Q: The target is an acyltransferase from Gammaproteobacteria, possibly a single domain of it, with the sequence: MSIFNRAKLNICNLVARNNLSLFVSQGQLTFKKGCFVNNNCSFNCLDSIQIGENTIFGEGVKVYDHDHIIDNEYYVSKNEFITSPVKIGSNCWIGTNTIILKGVSITDNVIIGANSLVNKSISEAGVYVSKNGVLTKIK

The starting minibinder is: MKKRFDFKKIDANGKKAFGIAIYDDDKDILNEKIYTLDNNGEPILPMTIFLQQNMTSEEIKEIIRQQGEDVEITEN

Structure prediction before any mutation:
Amino acid sequence: MSIFNRAKLNICNLVARNNLSLFVSQGQLTFKKGCFVNNNCSFNCLDSIQIGENTIFGEGVKVYDHDHIIDNEYYVSKNEFITSPVKIGSNCWIGTNTIILKGVSITDNVIIGANSLVNKSISEAGVYVSKNGVLTKIK
Amino acid sequence: MKKRFDFKKIDANGKKAFGIAIYDDDKDILNEKIYTLDNNGEPILPMTIFLQQNMTSEEIKEIIRQQGEDVEITEN
């Protein structure tokens, strides 16, 4: 019998402003040391979300490692989810109102501009901004 | 049934913090609100922790102790 092991939260020296929501139903949410989270962010974990050292989040950032299952007639399941781990590297700056979706891996030293949708992994350090709804490396 | 835990601690930055944890036994939900105090004694940096799992009072106390020093917990 595992008494404690369905949901785990590992906070290490996390500094946060108002209204941070950490939702962990199953799986593990981990912040490495030195992170900062601005107002009104949420991290929503059913499998795995890991945040590297010294990463900074702007206001209103939302992170999800899951989605509801959608059937062939486009009905959304209320109780069934598909999950895919999210990993955000060290020394990143995630801009205000960014949404990070399931299965995204962001390497170290990435800056993401405000109001971005991150639905694909980022494997190169640099600065990314949303242009016409597409996240584009500008440096 | 809901269980209430009031607590004080020293956070990872050495700042005084206090909090309230409410565990809803019917829903298996723990909702924690944690406040750090500024130099004037005013609450700053509220953080909400929301966990969904079946937990005993001792398991809840362990979660509260997890991120701090000098933790004092009152179960009400």
């Amino acid at each position: 019998m595992s008494i404690f092991n369905r949901a785990k939260l590992n906070i290490c020296n996390l500094v946060a402003r108002n209204n941070l929501s950490l939702f962990v139903s199953q799986g593990q949410l981990t912040f490495k040391k030195g992170c900062f989270v601005n107002n009104n962010c949420s991290f929503n974990c059913l499998d795995s979300i890991q945040i590297g050292e010294n990463t900074i989040f702007g206001e209103g950032v939302k992170v999800y490692d899951h989605d509801h299952i959608i059937d062939n007639e486009y009905y959304v399941s209320k109780n069934e989810f598909i999950t895919s781990p999210v990993k955000i590297g060290s020394n990143c700056w995630i801009g205000t109102n960014t949404i990070i979706l399931k299965g995204v891996s962001i390497t170290d030293n990435v800056i993401i501009g405000a109001n971005s949708l991150v639905n694909k992994s980022i494997s190169e350090a640099g600065v990314y901004v949303s242009k016409n709804g597409v996240l584009t490396k500008i440096k | 049934m809901k269980k209430r835990f009031d607590f004080k601690k020293i956070d990872a930055n050495g700042k005084k913090a206090f909090g309230i944890a409410i565990y809803d036994d019917d829903k298996d939900i723990l909702n924690e609100k944690i406040y750090t105090l500024d130099n004037n004694g005013e609450p700053i940096l509220p953080m909400t922790i929301f966990l969904q799992q079946n937990m005993t009072s001792e398991e809840i106390k362990e979660i509260i102790r997890q991120q701090g020093e000098d933790v004092e917990i009152t179960e009400n």

A: Every structure and binding effect discussed here is predicted by computation, not measured.

Q: What does p.Gln53Ser do in the binder's fourth strand? Gln53 has no dependable contacts, since the starting design cannot be placed reliably.

A: The variant is predicted to bind more tightly and becomes the template. Ser53 rests against the target's Arg6 and Ala7 and hydrogen-bonds to the Ala7 backbone. A short side chain probably lets the strand approach this loop.

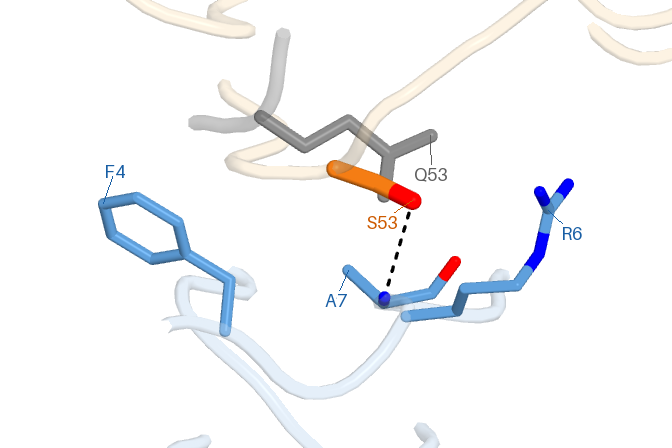
The p.Gln53Ser site with target Phe4, Arg6 and Ala7; close-ups show the old side chain gray, the new orange and target residues blue. Each close-up shows one of several predicted models, with close polar atoms joined by dashes; a bond that most other predictions lack is treated as absent in the text.

Q: What about p.Ala12Leu, in a binder loop that touches target Asn13?

A: The modelled interface deteriorates sharply, leaving no reliable binding position. Leucine may be too large here.

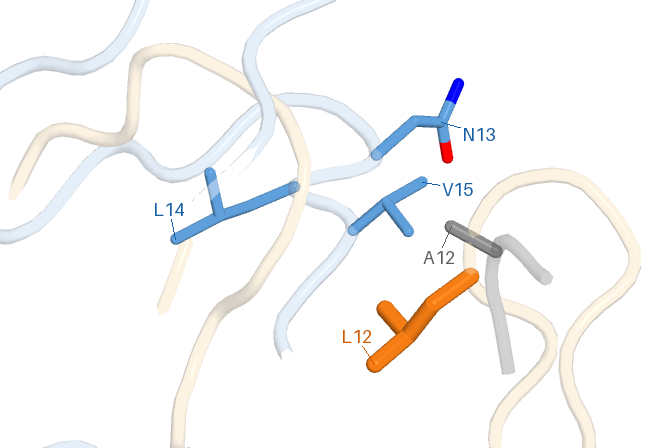
The p.Ala12Leu variant laid onto the template's pose, with target Asn13, Leu14 and Val15.

Q: Binder Met47, in the fourth strand, lies against target Leu20. How does p.Met47Leu fare?

A: It is computed to be strongly unfavorable, and the placement becomes uncertain. Both residues are hydrophobic, so branched leucine perhaps fits less easily than flexible methionine.

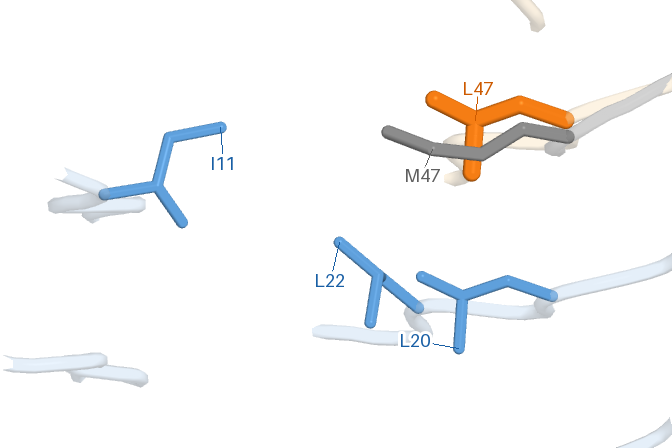
The p.Met47Leu site with target Ile11, Leu20 and Leu22.

Q: And p.Ser53Asp, replacing the serine that meets target Arg6 and Ala7?

A: The predicted effect is strongly negative, with no dependable arrangement. Despite the nearby arginine, aspartate may be too large, or its charge ill suited to lying against the target's backbone.

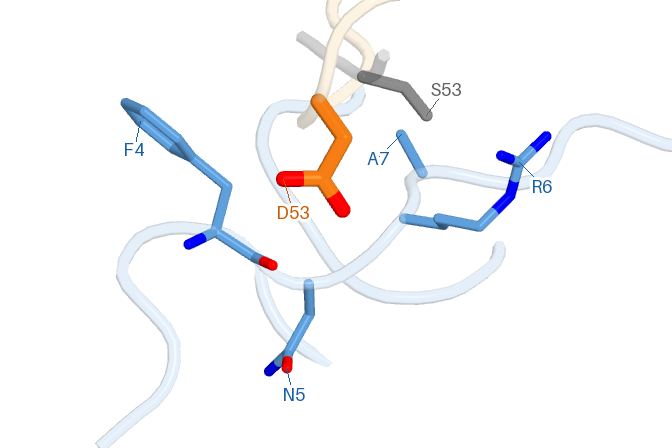
The p.Ser53Asp variant laid onto the template's pose, with target Phe4, Asn5, Arg6 and Ala7.

Q: What happens with p.Ala12Ile, at the contact with target Asn13?

A: This variant is predicted to bind far more weakly and cannot be positioned with confidence. Moving the branch does not help, which suggests a problem of bulk.

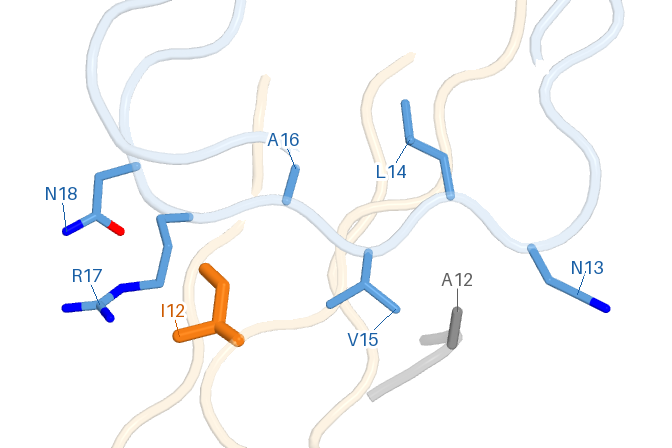
The p.Ala12Ile variant laid onto the template's pose, with target Asn13 through Asn18.

Q: The mutation p.Ser53Gly removes the side chain touching target Arg6 and Ala7. What follows?

A: Predicted binding is about the same, and the template keeps serine. Glycine only grazes those residues, but binder Leu45 gains contact with target Asn19, Met55 with Arg6, and Gln52 a backbone hydrogen bond with Ala7. These may compensate, and smallness seems to matter more than the hydroxyl.

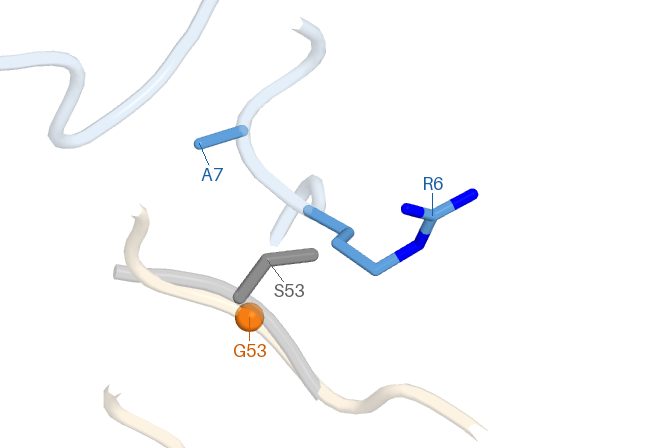
The p.Ser53Gly site with target Arg6 and Ala7.

Q: How about p.Ala12Phe, again beside target Asn13?

A: The modelled interface deteriorates greatly and has no settled position. Leucine, isoleucine and phenylalanine all point to a lack of room for large hydrophobic groups.

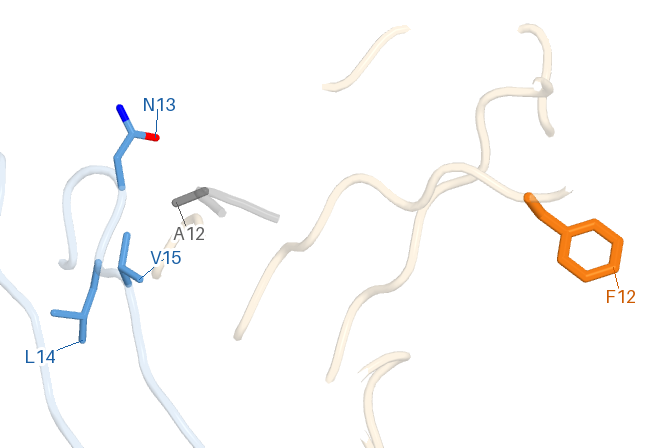
The p.Ala12Phe variant laid onto the template's pose, with target Asn13, Leu14 and Val15.

Q: Binder Asn54, in a loop, hydrogen-bonds through its backbone to target Arg6. What does p.Asn54Met do?

A: The predicted effect is strongly positive, making this the template. Met54 keeps that bond. Elsewhere, binder Ala12 reaches target Val15, and the backbones of Gln66 and Gly68 bond to target Asn13. Methionine adds no contact itself, so it may act indirectly by settling the binder's shape.

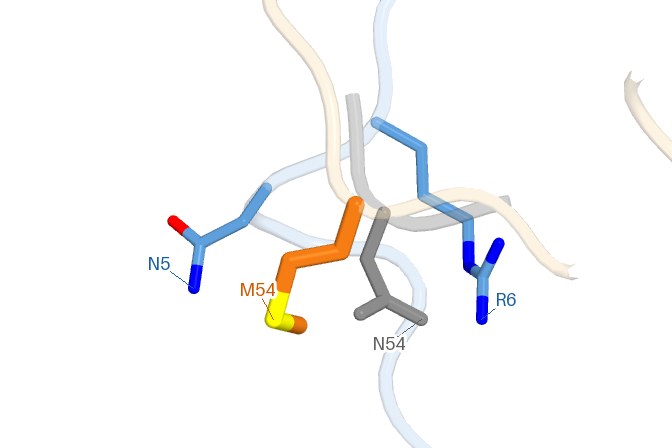
The p.Asn54Met site with target Asn5 and Arg6.

Q: Binder Phe50 pairs its backbone with target Leu22 and Val24 and leans on Phe23. What about p.Phe50Leu?

A: It is predicted to bind more weakly. Leucine keeps those contacts, but backbone bonds vanish between binder Leu45 and target Asn19, Pro46 and Leu20, and Gln66 and Asn13. An aromatic ring against Phe23 may steady the whole strand.

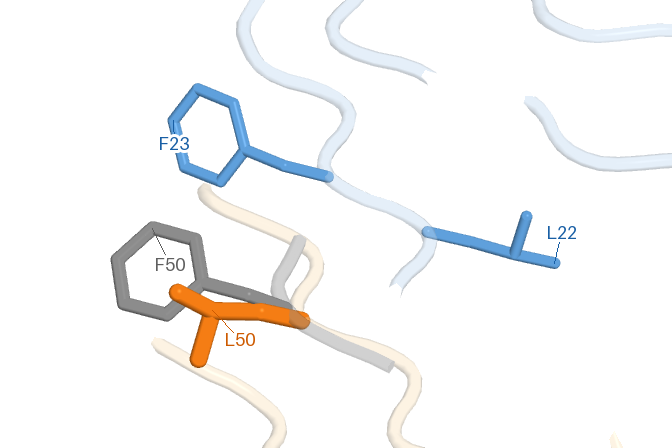
The p.Phe50Leu site with target Leu22 and Phe23.

Q: Ser53 now touches target Arg6 and Ala7 and bonds to the Asn5 and Ala7 backbones. How does p.Ser53Arg compare?

A: It is computed to be highly unfavorable, with no trustworthy placement. Arginine fits the apparent size limit poorly and may also repel Arg6.

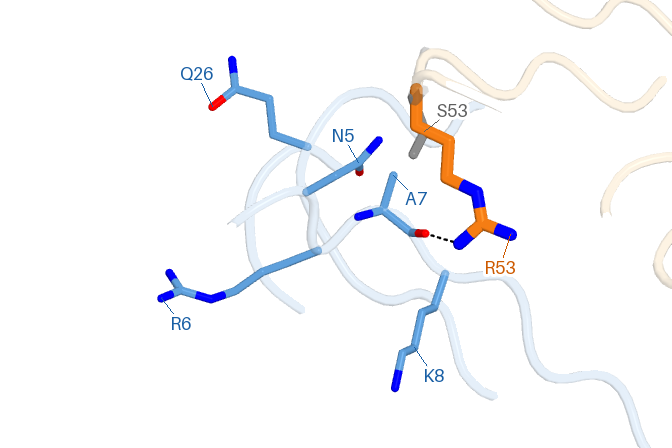
The p.Ser53Arg site with target Asn5, Arg6, Ala7, Lys8 and Gln26.

Q: Glu59, in the binder's first helix, forms a salt bridge with target Arg6. What comes of p.Glu59Gln?

A: Predicted binding is much weaker. Gln59 holds no steady contact, and binder Pro46, Met54 and Gln67 lose their links to target Leu20, Arg6 and Asn13, respectively. Since glutamine is similar in size, the missing charge is the likely cause.

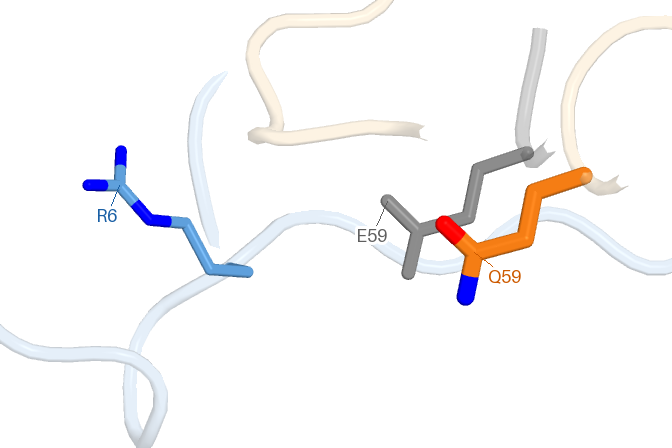
The p.Glu59Gln site with target Arg6.

Q: And p.Glu59Asp, at the same salt bridge?

A: The modelled interface deteriorates severely. Aspartate keeps the charge but makes no lasting contact, probably because it is too short. Binder Leu45 gains contact with target Asn18, but Leu45 and Pro46 lose backbone bonds to Asn19 and Leu20, and Ala12 leaves Val15.

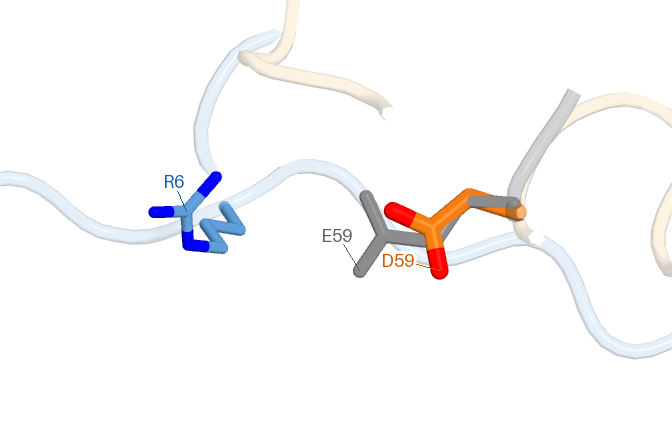
The p.Glu59Asp site with target Arg6.

Q: Binder Leu51, in the fourth strand, sits against target Leu9 and Val24. What does p.Leu51Ala do?

A: The predicted effect is very negative. Alanine merely brushes target Leu22 and Val24, and the same Leu45, Pro46 and Ala12 links disappear. It probably leaves this hydrophobic patch underfilled.

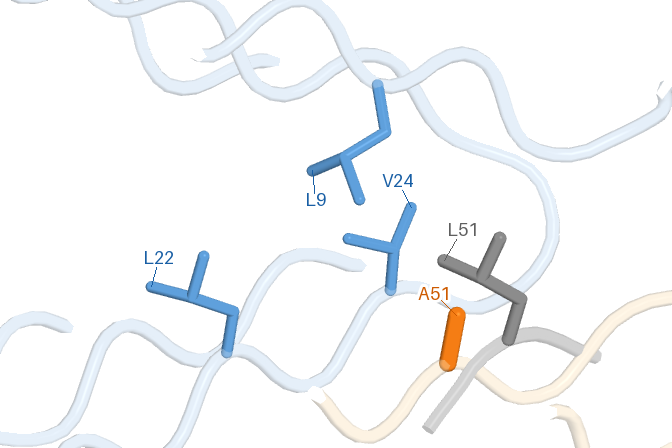
The p.Leu51Ala site with target Leu9, Leu22 and Val24.

Q: Gln67, in a binder loop, touches target Ile11 and Asn13 and bonds to the Leu14 backbone. How does p.Gln67His fare?

A: It is predicted to bind much more weakly. Histidine retains only the Ile11 contact. Binder Leu45 picks up target Asn18, but those Leu45, Pro46 and Ala12 links go again. The ring may be unable to match the reach of glutamine's amide.

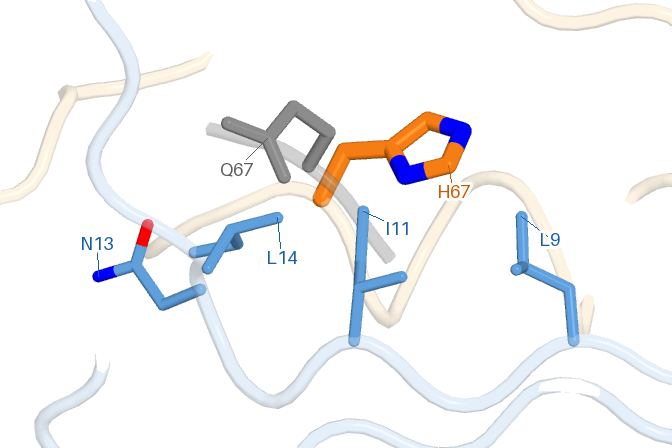
The p.Gln67His site with target Leu9, Ile11, Asn13 and Leu14.

Q: Binder Pro46, early in the fourth strand, makes backbone bonds with target Asn19 and Leu20. What about p.Pro46Gln?

A: The modelled interface improves greatly, and this becomes the template. Gln46 keeps the same partners, while contact with target Ile11 passes from binder Gln67 to Gln66. That hardly explains the gain, but replacing proline supplies a backbone NH and may allow more regular strand pairing.

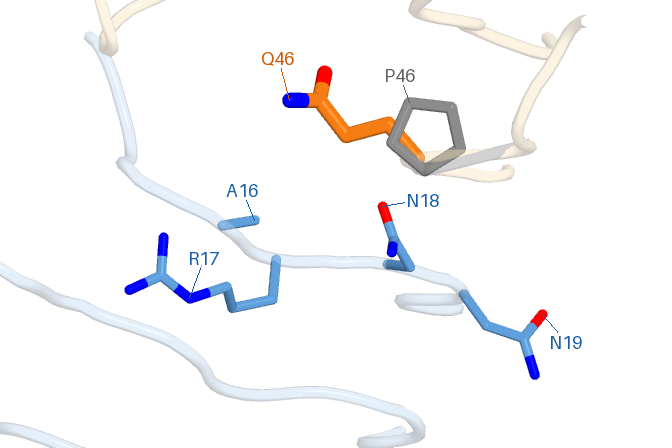
The p.Pro46Gln site with target Ala16, Arg17, Asn18 and Asn19.

Q: On this template, what does p.Glu59Ile do at the salt bridge with target Arg6?

A: It is computed to be unfavorable. Isoleucine scarcely reaches Arg6. Binder Gln67 gains contact with target Ile11 and Leu14, but Ile63 leaves Leu9, and Gln66 loses Ile11 and Asn13. All three replacements suggest that the bridge needs both charge and length.

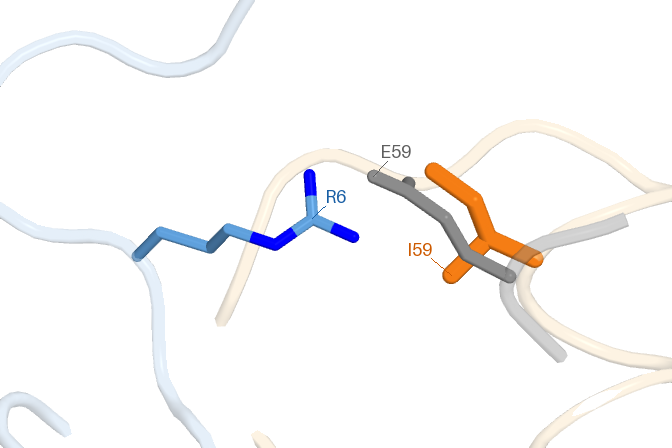
The p.Glu59Ile site with target Arg6.

Q: Binder Leu45 pairs its backbone with target Asn19. What follows from p.Leu45His?

A: The predicted effect is roughly neutral, so leucine stays. Histidine keeps the pairing, lies against Asn19 and adds a hydrogen bond to it. That bond may only replace one with water.

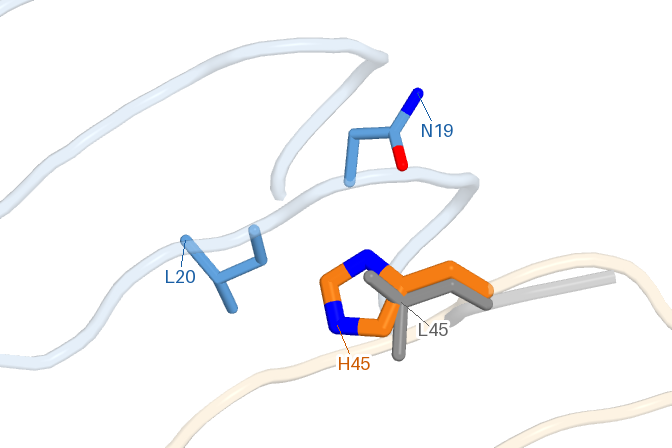
The p.Leu45His site with target Asn19 and Leu20.

Q: Gly68, in a binder loop, bonds through its backbone to target Asn13. And p.Gly68Thr?

A: The variant is predicted to bind far more weakly. Thr68 has no stable contact, binder Ala12 loses target Asn13 and Val15, and Gln67 loses Asn13, although Met47 gains Leu22. The loop may need a backbone conformation that glycine adopts more easily.

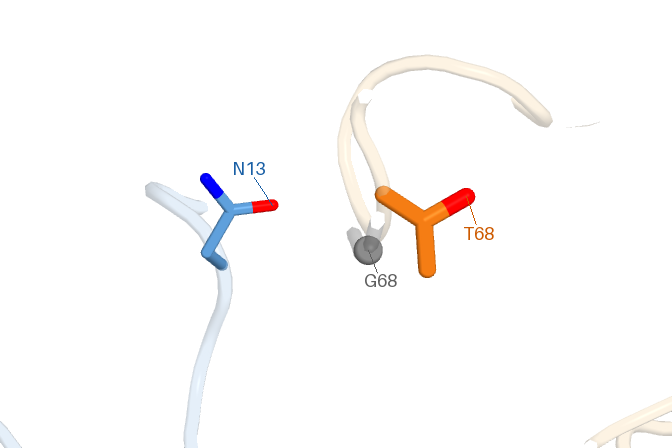
The p.Gly68Thr site with target Asn13.

Q: Which design comes out best overall?

A: The template carrying p.Pro46Gln + p.Gln53Ser + p.Asn54Met has a confidently modelled interface and is predicted to bind far more tightly than the start. Its sequence is: MKKRFDFKKIDANGKKAFGIAIYDDDKDILNEKIYTLDNNGEPILQMTIFLQSMMTSEEIKEIIRQQGEDVEITEN

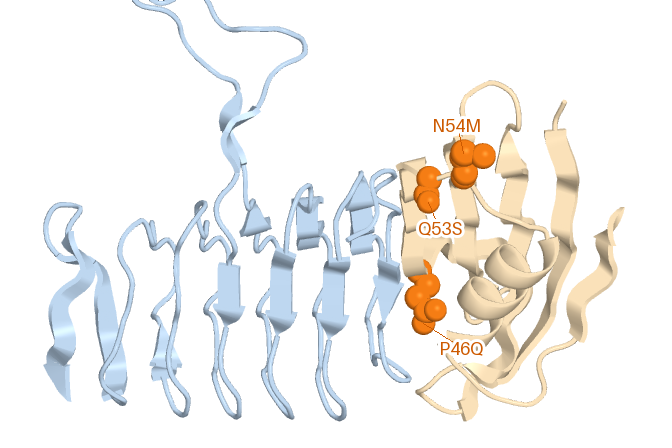
The final complex, target pale blue and binder pale orange, with side chains that differ from the start as orange spheres.

Q: What does this target want from a binder?

A: The predictions favor a strand, binder residues 45 to 52, that pairs its backbone with target Asn19, Leu20, Leu22 and Val24, with glutamine preferred to proline at 46. Its hydrophobic side chains cover the target: flexible Met47 on Leu20, Ile49 and Leu51 around Leu9, and aromatic Phe50 on Phe23.

Near target Arg6, they favor serine or glycine at binder position 53, methionine over asparagine at 54, and glutamate's long, charged side chain at 59. Around target Asn13, they favor small Ala12, the amide of Gln67 and flexible Gly68, with Gln66 adding hydrogen bonds.

They weigh against bulk at binder positions 12 and 53, leucine at 47 or 50, shrinking Leu51, shortening or neutralizing Glu59, histidine at 67 and threonine at 68.